Student: The target is a PAS fold protein from an unclassified Synechococcus.

Target sequence: MENLLSLVVNATDNCIYVKDRDLRFLFVNSAVSRLYEADAESMIGKSDIDFIAPEQSALFNEADRRVIDSGVKECFRFEIEIKGVIYIAEDHKFPVMIDGSRCVAGIGVLTPKAG

Starting nanobody, numbered sequentially along the chain: QVQLQESGGGLVQAGGSLRLSCAASGSISSFIGMGWYRQAPGKEREFVAGITSFGSTNYADSVKGRFTISRDNAKNTVYLQMNSLKPEDTAVYYCAVQRVFRLYGSFGSESDMDYWGQGTQVTVSS

In silico complex, binder last:
Amino acid sequence: MENLLSLVVNATDNCIYVKDRDLRFLFVNSAVSRLYEADAESMIGKSDIDFIAPEQSALFNEADRRVIDSGVKECFRFEIEIKGVIYIAEDHKFPVMIDGSRCVAGIGVLTPKAG
Amino acid sequence: QVQLQESGGGLVQAGGSLRLSCAASGSISSFIGMGWYRQAPGKEREFVAGITSFGSTNYADSVKGRFTISRDNAKNTVYLQMNSLKPEDTAVYYCAVQRVFRLYGSFGSESDMDYWGQGTQVTVSS
Repeated sequence: MENLLSLVVNATDNCIYVKDRDLRFLFVNSAVSRLYEADAESMIGKSDIDFIAPEQSALFNEADRRVIDSGVKECFRFEIEIKGVIYIAEDHKFPVMIDGSRCVAGIGVLTPKAG
Repeated sequence: QVQLQESGGGLVQAGGSLRLSCAASGSISSFIGMGWYRQAPGKEREFVAGITSFGSTNYADSVKGRFTISRDNAKNTVYLQMNSLKPEDTAVYYCAVQRVFRLYGSFGSESDMDYWGQGTQVTVSS
């Protein structure tokens, strides 16, 4: 039954996503949908560059490529401004094998920076 | 807190070379971009060169082909190699960094720079 998994995955404020070897979205949870201001179904098959600033997408995609190429998980920590609020972002990226292809999945945690 | 320390300035004859360094306290990997600006006496501060966290570079037209910006993440340092110096390059050179990424916004404008160094004097004699 997929209701439980869907409920859990969409109940968190943490971003959860999966990208294929070409860095196109295979999955996004509702937190990613809210962050990127796009319907989750419309995001499938597209990439970060289709939704966010080119420099930010390149930064994310560089880390995505490293994880896919190396097969080694990484935590990518940085400061980001979203709608006037500065957050500390922790993006935990890890490889996952899907249908014989190494893909990258991740869990992104956003914590408002203490003012 | 981020602090920037420039070094490598000085007096040089026209046609000469200098290499400026900007050492950052804290992790350089948390910066969007780093750049060099300069201010000559009686003039407004102007952009010289910039480098993004993923290695893309940009230069003011007046320095293209003569100046090269680079970064060494292991040393938390950005360099400005200045060749074929001219008296017009005389100025105080400032290092600046943009630390905060912006999900939807443009990057790299002077108003987006979050931290500035104290400056280092470069004087080019004829």

All structures and outcomes here are model predictions, untested by experiment.

What happens with R99E and V100A in the binder's CDR3?

Tutor: The calculation disfavors them and finds no reliable pose. Originally, R99 forms a salt bridge with target E79, and V100 rests against target I80, E81 and I86. Charge repulsion or the loss of nonpolar bulk could be responsible. The starting sequence remains the working design.

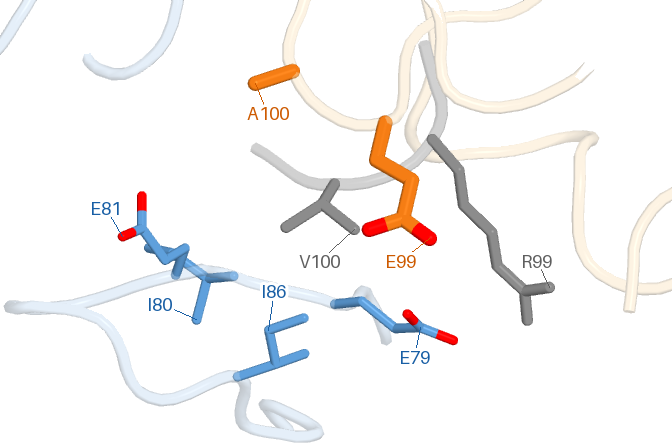
R99E and V100A overlaid on the earlier pose near target E79, I80, E81 and I86, with old side chains gray, new ones orange and target residues blue. Each close-up shows one of several predicted models, with close polar atoms joined by dashes; the text goes by what most predictions agree on, which may be fewer bonds.

Student: And V100I alone?

Tutor: It is favored and becomes the working design. Isoleucine keeps valine's contacts and also reaches target E79. Its extra carbon probably covers this partly nonpolar strand surface more fully.

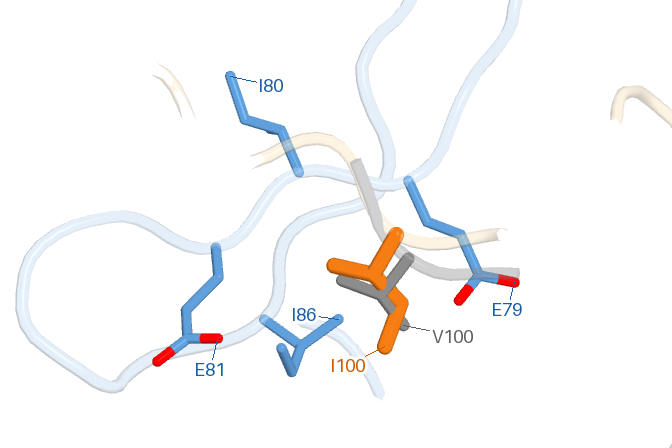
V100I beside target E79, I80, E81 and I86.

Student: How about S53G and F54Y in CDR2, with F101N in CDR3?

Tutor: That candidate is strongly disfavored, with no trustworthy pose. In the working design, S53 grazes target L59, F54 lies along that helix, and F101 sits among target L59, F60, F76, F78 and I80. A small polar asparagine seems ill suited to that greasy patch, though the CDR2 mutations may contribute.

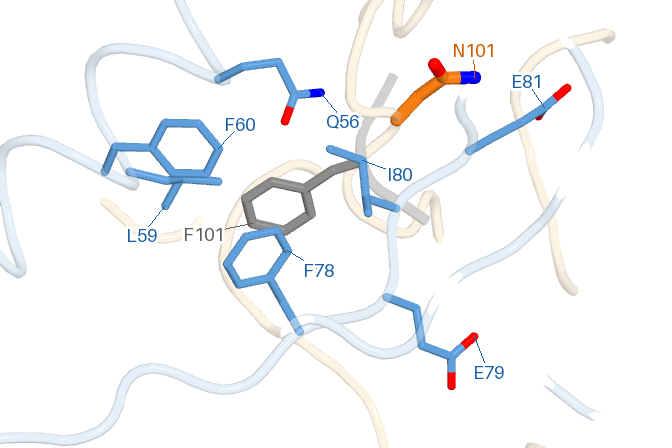
F101N overlaid on the earlier pose, near target L59, F60, F78 and I80.

Student: What about S53Y with F101M?

Tutor: The calculation strongly favors the pair, and both carry forward. Y53 reaches target F76, which serine did not. Flexible, nonpolar M101 gives up F76 but keeps phenylalanine's other contacts, including backbone hydrogen bonds to target E79 and E81. Binder T52 gains a hydrogen bond to target E62, while F54 moves from target E55 and A58 toward A63 and R66. Neither mutation can be credited alone.

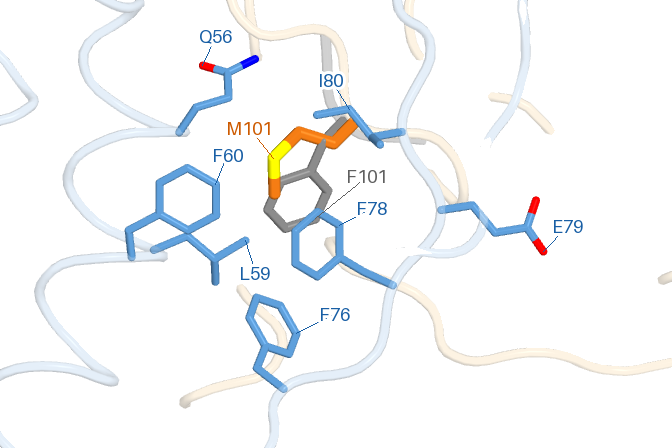
F101M among target L59, F60, F76, F78 and I80.

Student: Suppose we add S30Y in CDR1 and S106R in CDR3?

Tutor: They are disfavored, so the working design stands. Y30 only skims target R77, as serine did, and R106 merely brushes target E55. Meanwhile, binder T52 and S56 lose their hydrogen bonds to target E62, which may be the cost.

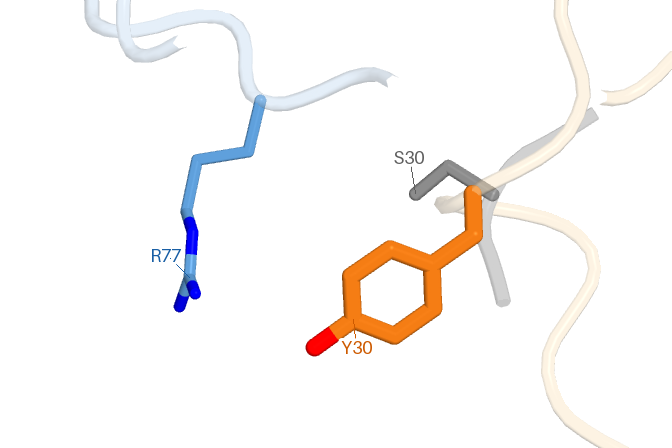
S30Y near target R77.

Student: How do T52S in CDR2 and F107P and G108D in CDR3 fare?

Tutor: This candidate is favored and becomes the working design. S52 keeps threonine's hydrogen bond to target E62 but leaves L59. P107 loses phenylalanine's contact with target E55, and position 108 has no lasting contact before or after. The contacts don't explain the gain.

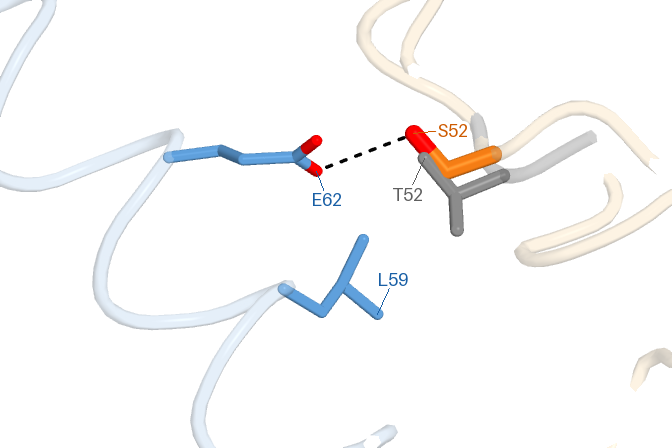
T52S beside target L59 and E62.

Student: What if S30Y comes with G105A in CDR3?

Tutor: The result is strongly disfavored, and we keep neither. Unlike serine, Y30 meets target L59 and F76 and hydrogen-bonds to R66. A105 stays only lightly against target A53 and Q56. But the pose shifts, separating binder S52 from target E62 and binder Y53 from target F76. The new contacts may not make up for these.

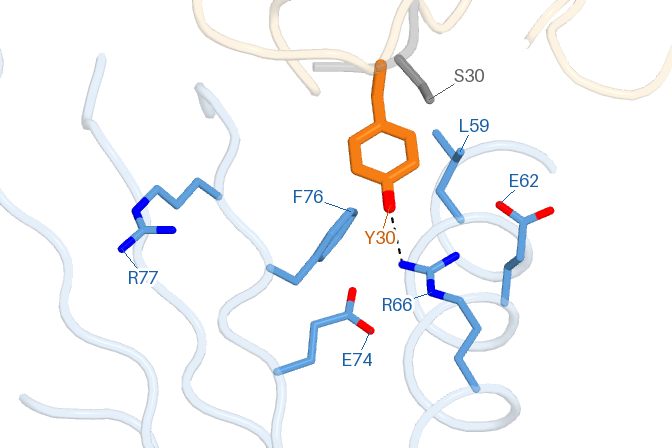
S30Y with the old binder overlaid on the new pose, near target L59, R66 and F76.

Student: And G105A with F54L and Y104N?

Tutor: These are favored, and all three enter the working design. The pose shifts. F54 touched the target from L59 to R66, plus F76; L54 instead lies against P54, E55 and A58, with a backbone hydrogen bond to E55. N104 gives up tyrosine's hydrogen bond to the target L35 backbone and its packing against I52. A105 gains a backbone hydrogen bond to target Q56.

In CDR1, I28 now meets target E79, and S29 pairs backbones with target R77. S52 and Y53 again lose their earlier partners, but here find others on the target helix. The benefit may come from this whole rearrangement.

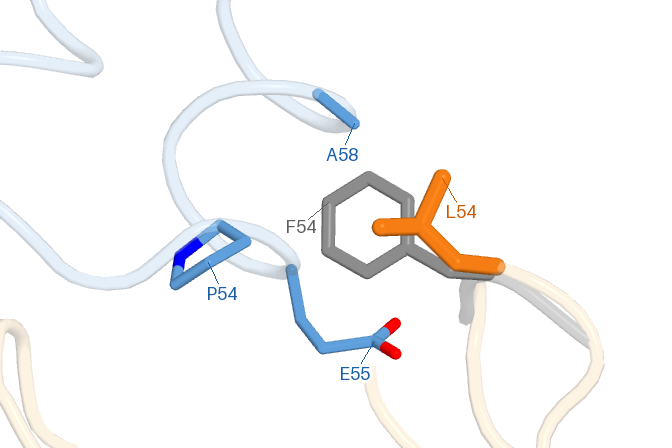
F54L with the old binder overlaid on the new pose, beside target P54, E55 and A58.

Student: What do Y53R and I100L do?

Tutor: The calculation strongly disfavors them. Y53 covers target A58 and L59 and hydrogen-bonds to E62 and, through backbone, E55. Arginine makes a salt bridge with E62 but loses A58 and the E55 hydrogen bond. L100 retains isoleucine's neighbors and adds target E79. Binder I28 and S29 lose their hold on the target strand, possibly outweighing the salt bridge. The working design stays.

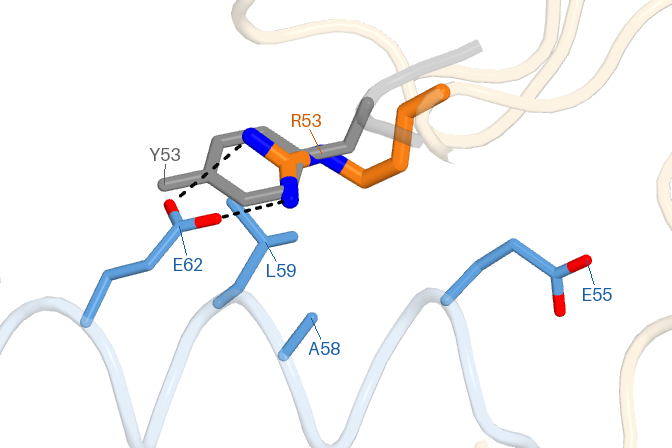
Y53R beside target E55, A58, L59 and E62.

Student: How about I100T, L103M and P107M, all in CDR3?

Tutor: They are strongly disfavored and dropped, with no dependable pose. Threonine puts a hydroxyl where I100 meets target I80 and I86. Methionine reshapes L103, which nestles among target L35, Y36, I52, F60 and I80. P107, now against target E55, may also stiffen the loop. Any of these changes could matter.

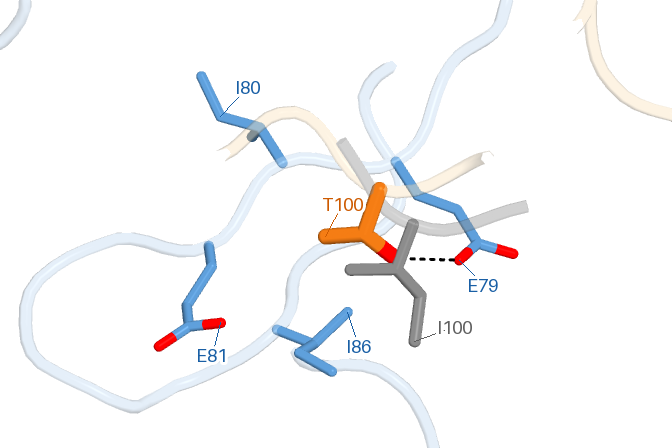
I100T near target E79, I80, E81 and I86.

Student: And S27R in CDR1 with Y53L and N104G?

Tutor: Strongly disfavored, so nothing carries forward. R27 loses serine's faint contact with target R77, and G104 trades a light touch on target F51, I52 and A53 for one on Q56. L53 keeps only target L59, losing tyrosine's hydrogen bonds. CDR1's backbone pairing with R77 also goes. Nonpolar bulk alone may be insufficient at 53.

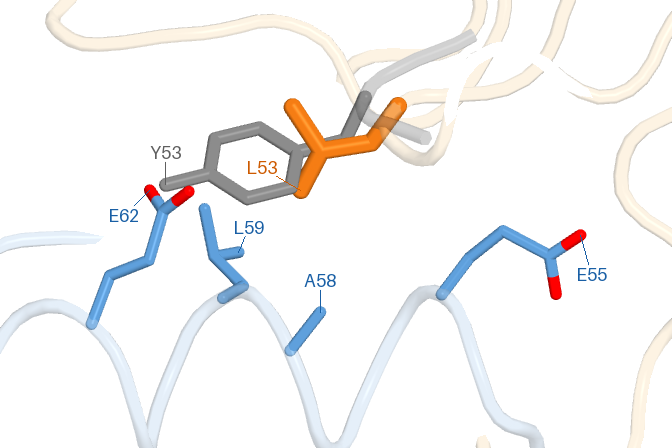
Y53L beside target E55, A58, L59 and E62.

Student: What comes of S52K, R99L and L103V?

Tutor: The calculation strongly disfavors this candidate and cannot place it reliably. R99 now sits near the like-charged target K113, so removing its charge might seem helpful. However, lysine replaces the small S52, which hydrogen-bonds to target E55, and valine may be too short for L103's hydrophobic pocket. The effects can't be separated, and the working design holds.

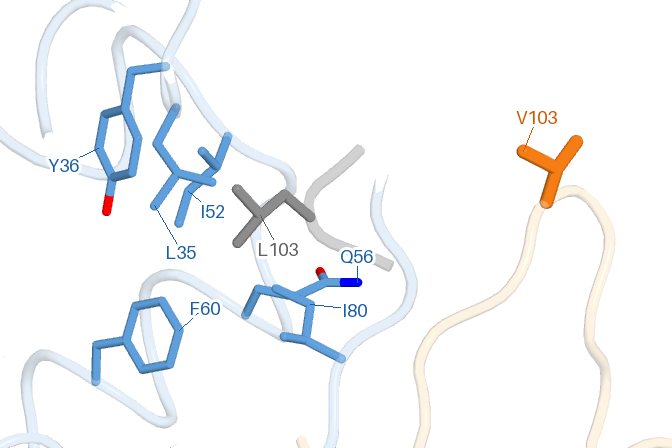
L103V overlaid on the earlier pose, among target L35, Y36, I52, F60 and I80.

Student: What about L54T with R99K?

Tutor: That pair is strongly disfavored and set aside. T54 only grazes target E55 and A58, losing leucine's packing and backbone hydrogen bond. K99 is no longer close to target K113 but hardly touches E79. Binder I28 and S29 lose their strand contacts too. Threonine may be too small and polar here, though R99K could share the blame.

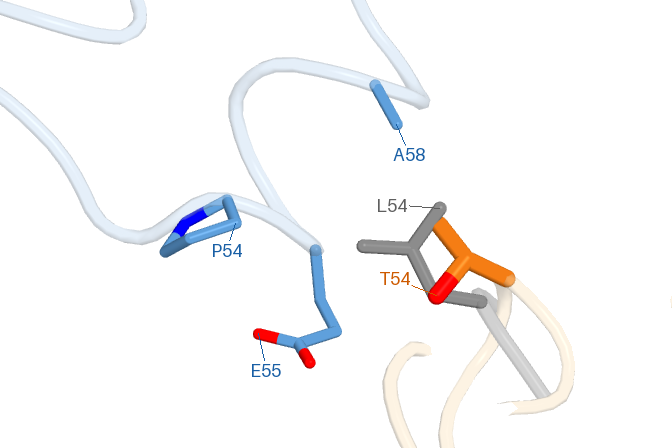
L54T beside target P54, E55 and A58.

Student: And S30L, Y53R and R102I together?

Tutor: They are strongly disfavored, leaving the working design unchanged. No convincing pose emerges. S30 fits against target L59 and F76, where leucine might crowd. R102 lies against target E81 and makes a backbone hydrogen bond to Q56; isoleucine removes a positive charge beside that acid. The tyrosine at 53 is lost as well, so the cause is uncertain.

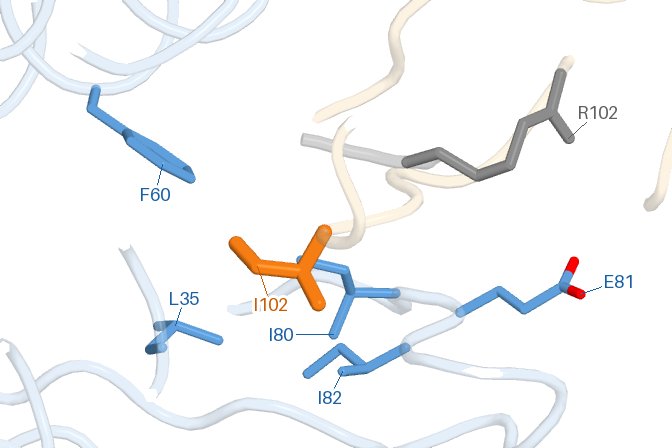
R102I overlaid on the earlier pose, near target L35, F60, I80, E81 and I82.

Student: How do S52T and Y53S fare?

Tutor: Restoring these starting residues is strongly disfavored, so S52 and Y53 stay. T52 touches target E55 without serine's hydrogen bond. S53 just brushes target E55 and L59, and is probably too short to span the helix to E62. Again, I28 and S29 lose their strand contacts.

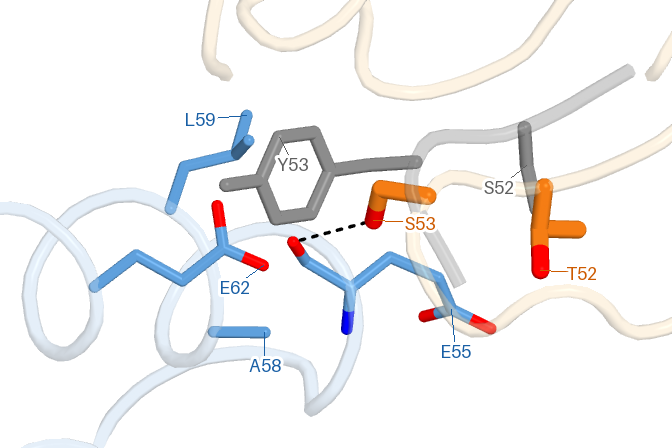
S52T and Y53S beside target E55, A58, L59 and E62.

Student: What does I28K do alone?

Tutor: The calculation strongly disfavors it. I28 rests against target E79, yet lysine makes no lasting contact despite its opposite charge. Binder S29 loses its backbone pairing with target R77, and S30 leaves target L59. Isoleucine probably helps hold CDR1 in position.

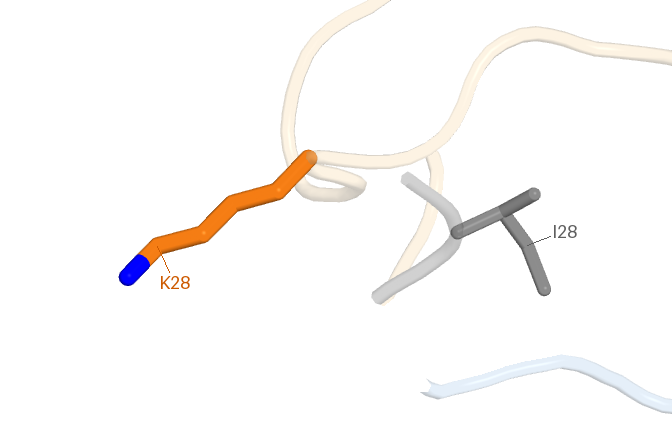
I28K with the old binder overlaid on the new pose, and no target residue close enough to draw.

Student: Which design comes out best overall?

Tutor: The working design, which carries T52S, S53Y, F54L, V100I, F101M, Y104N, G105A, F107P and G108D. It is strongly favored over the start, with a confidently predicted interface.

Final sequence: QVQLQESGGGLVQAGGSLRLSCAASGSISSFIGMGWYRQAPGKEREFVAGISYLGSTNYADSVKGRFTISRDNAKNTVYLQMNSLKPEDTAVYYCAVQRIMRLNASPDSESDMDYWGQGTQVTVSS

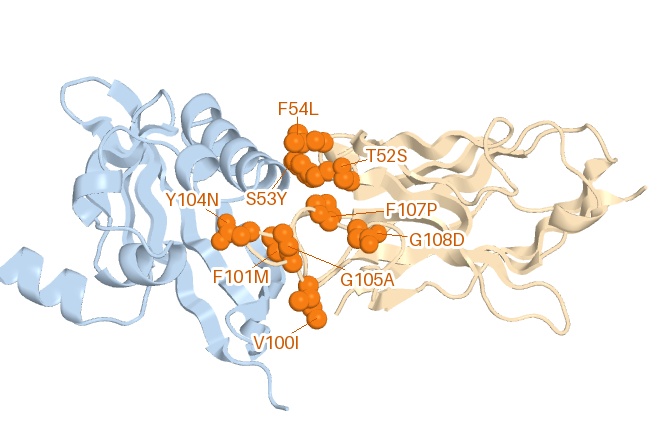
The final complex, with the target pale blue, the binder pale orange and side chains that differ from the start as orange spheres.

Student: So what does this target want from a binder?

Tutor: The predictions favor a nonpolar CDR3 core: isoleucine at 100 against target I80 and I86, methionine at 101 against L59, F78 and I80, and leucine at 103 among L35, Y36, I52 and F60. Backbone hydrogen bonds from binder 101 and 103 anchor it.

In CDR2, they favor a small serine at 52, tyrosine at 53 for both packing and hydrogen bonding, and leucine at 54, all along the target helix from P54 to E62. In CDR1, they favor I28 beside target E79, with S29 pairing to the R77 backbone.

They disfavor candidates that shrink the core or make it polar, enlarge S30, or replace Y53 or either arginine at 99 and 102, although these changes always come with others. Avoid adding a positive charge merely because a target glutamate is close: the modelled fit seems to depend more on packing and backbone pairing.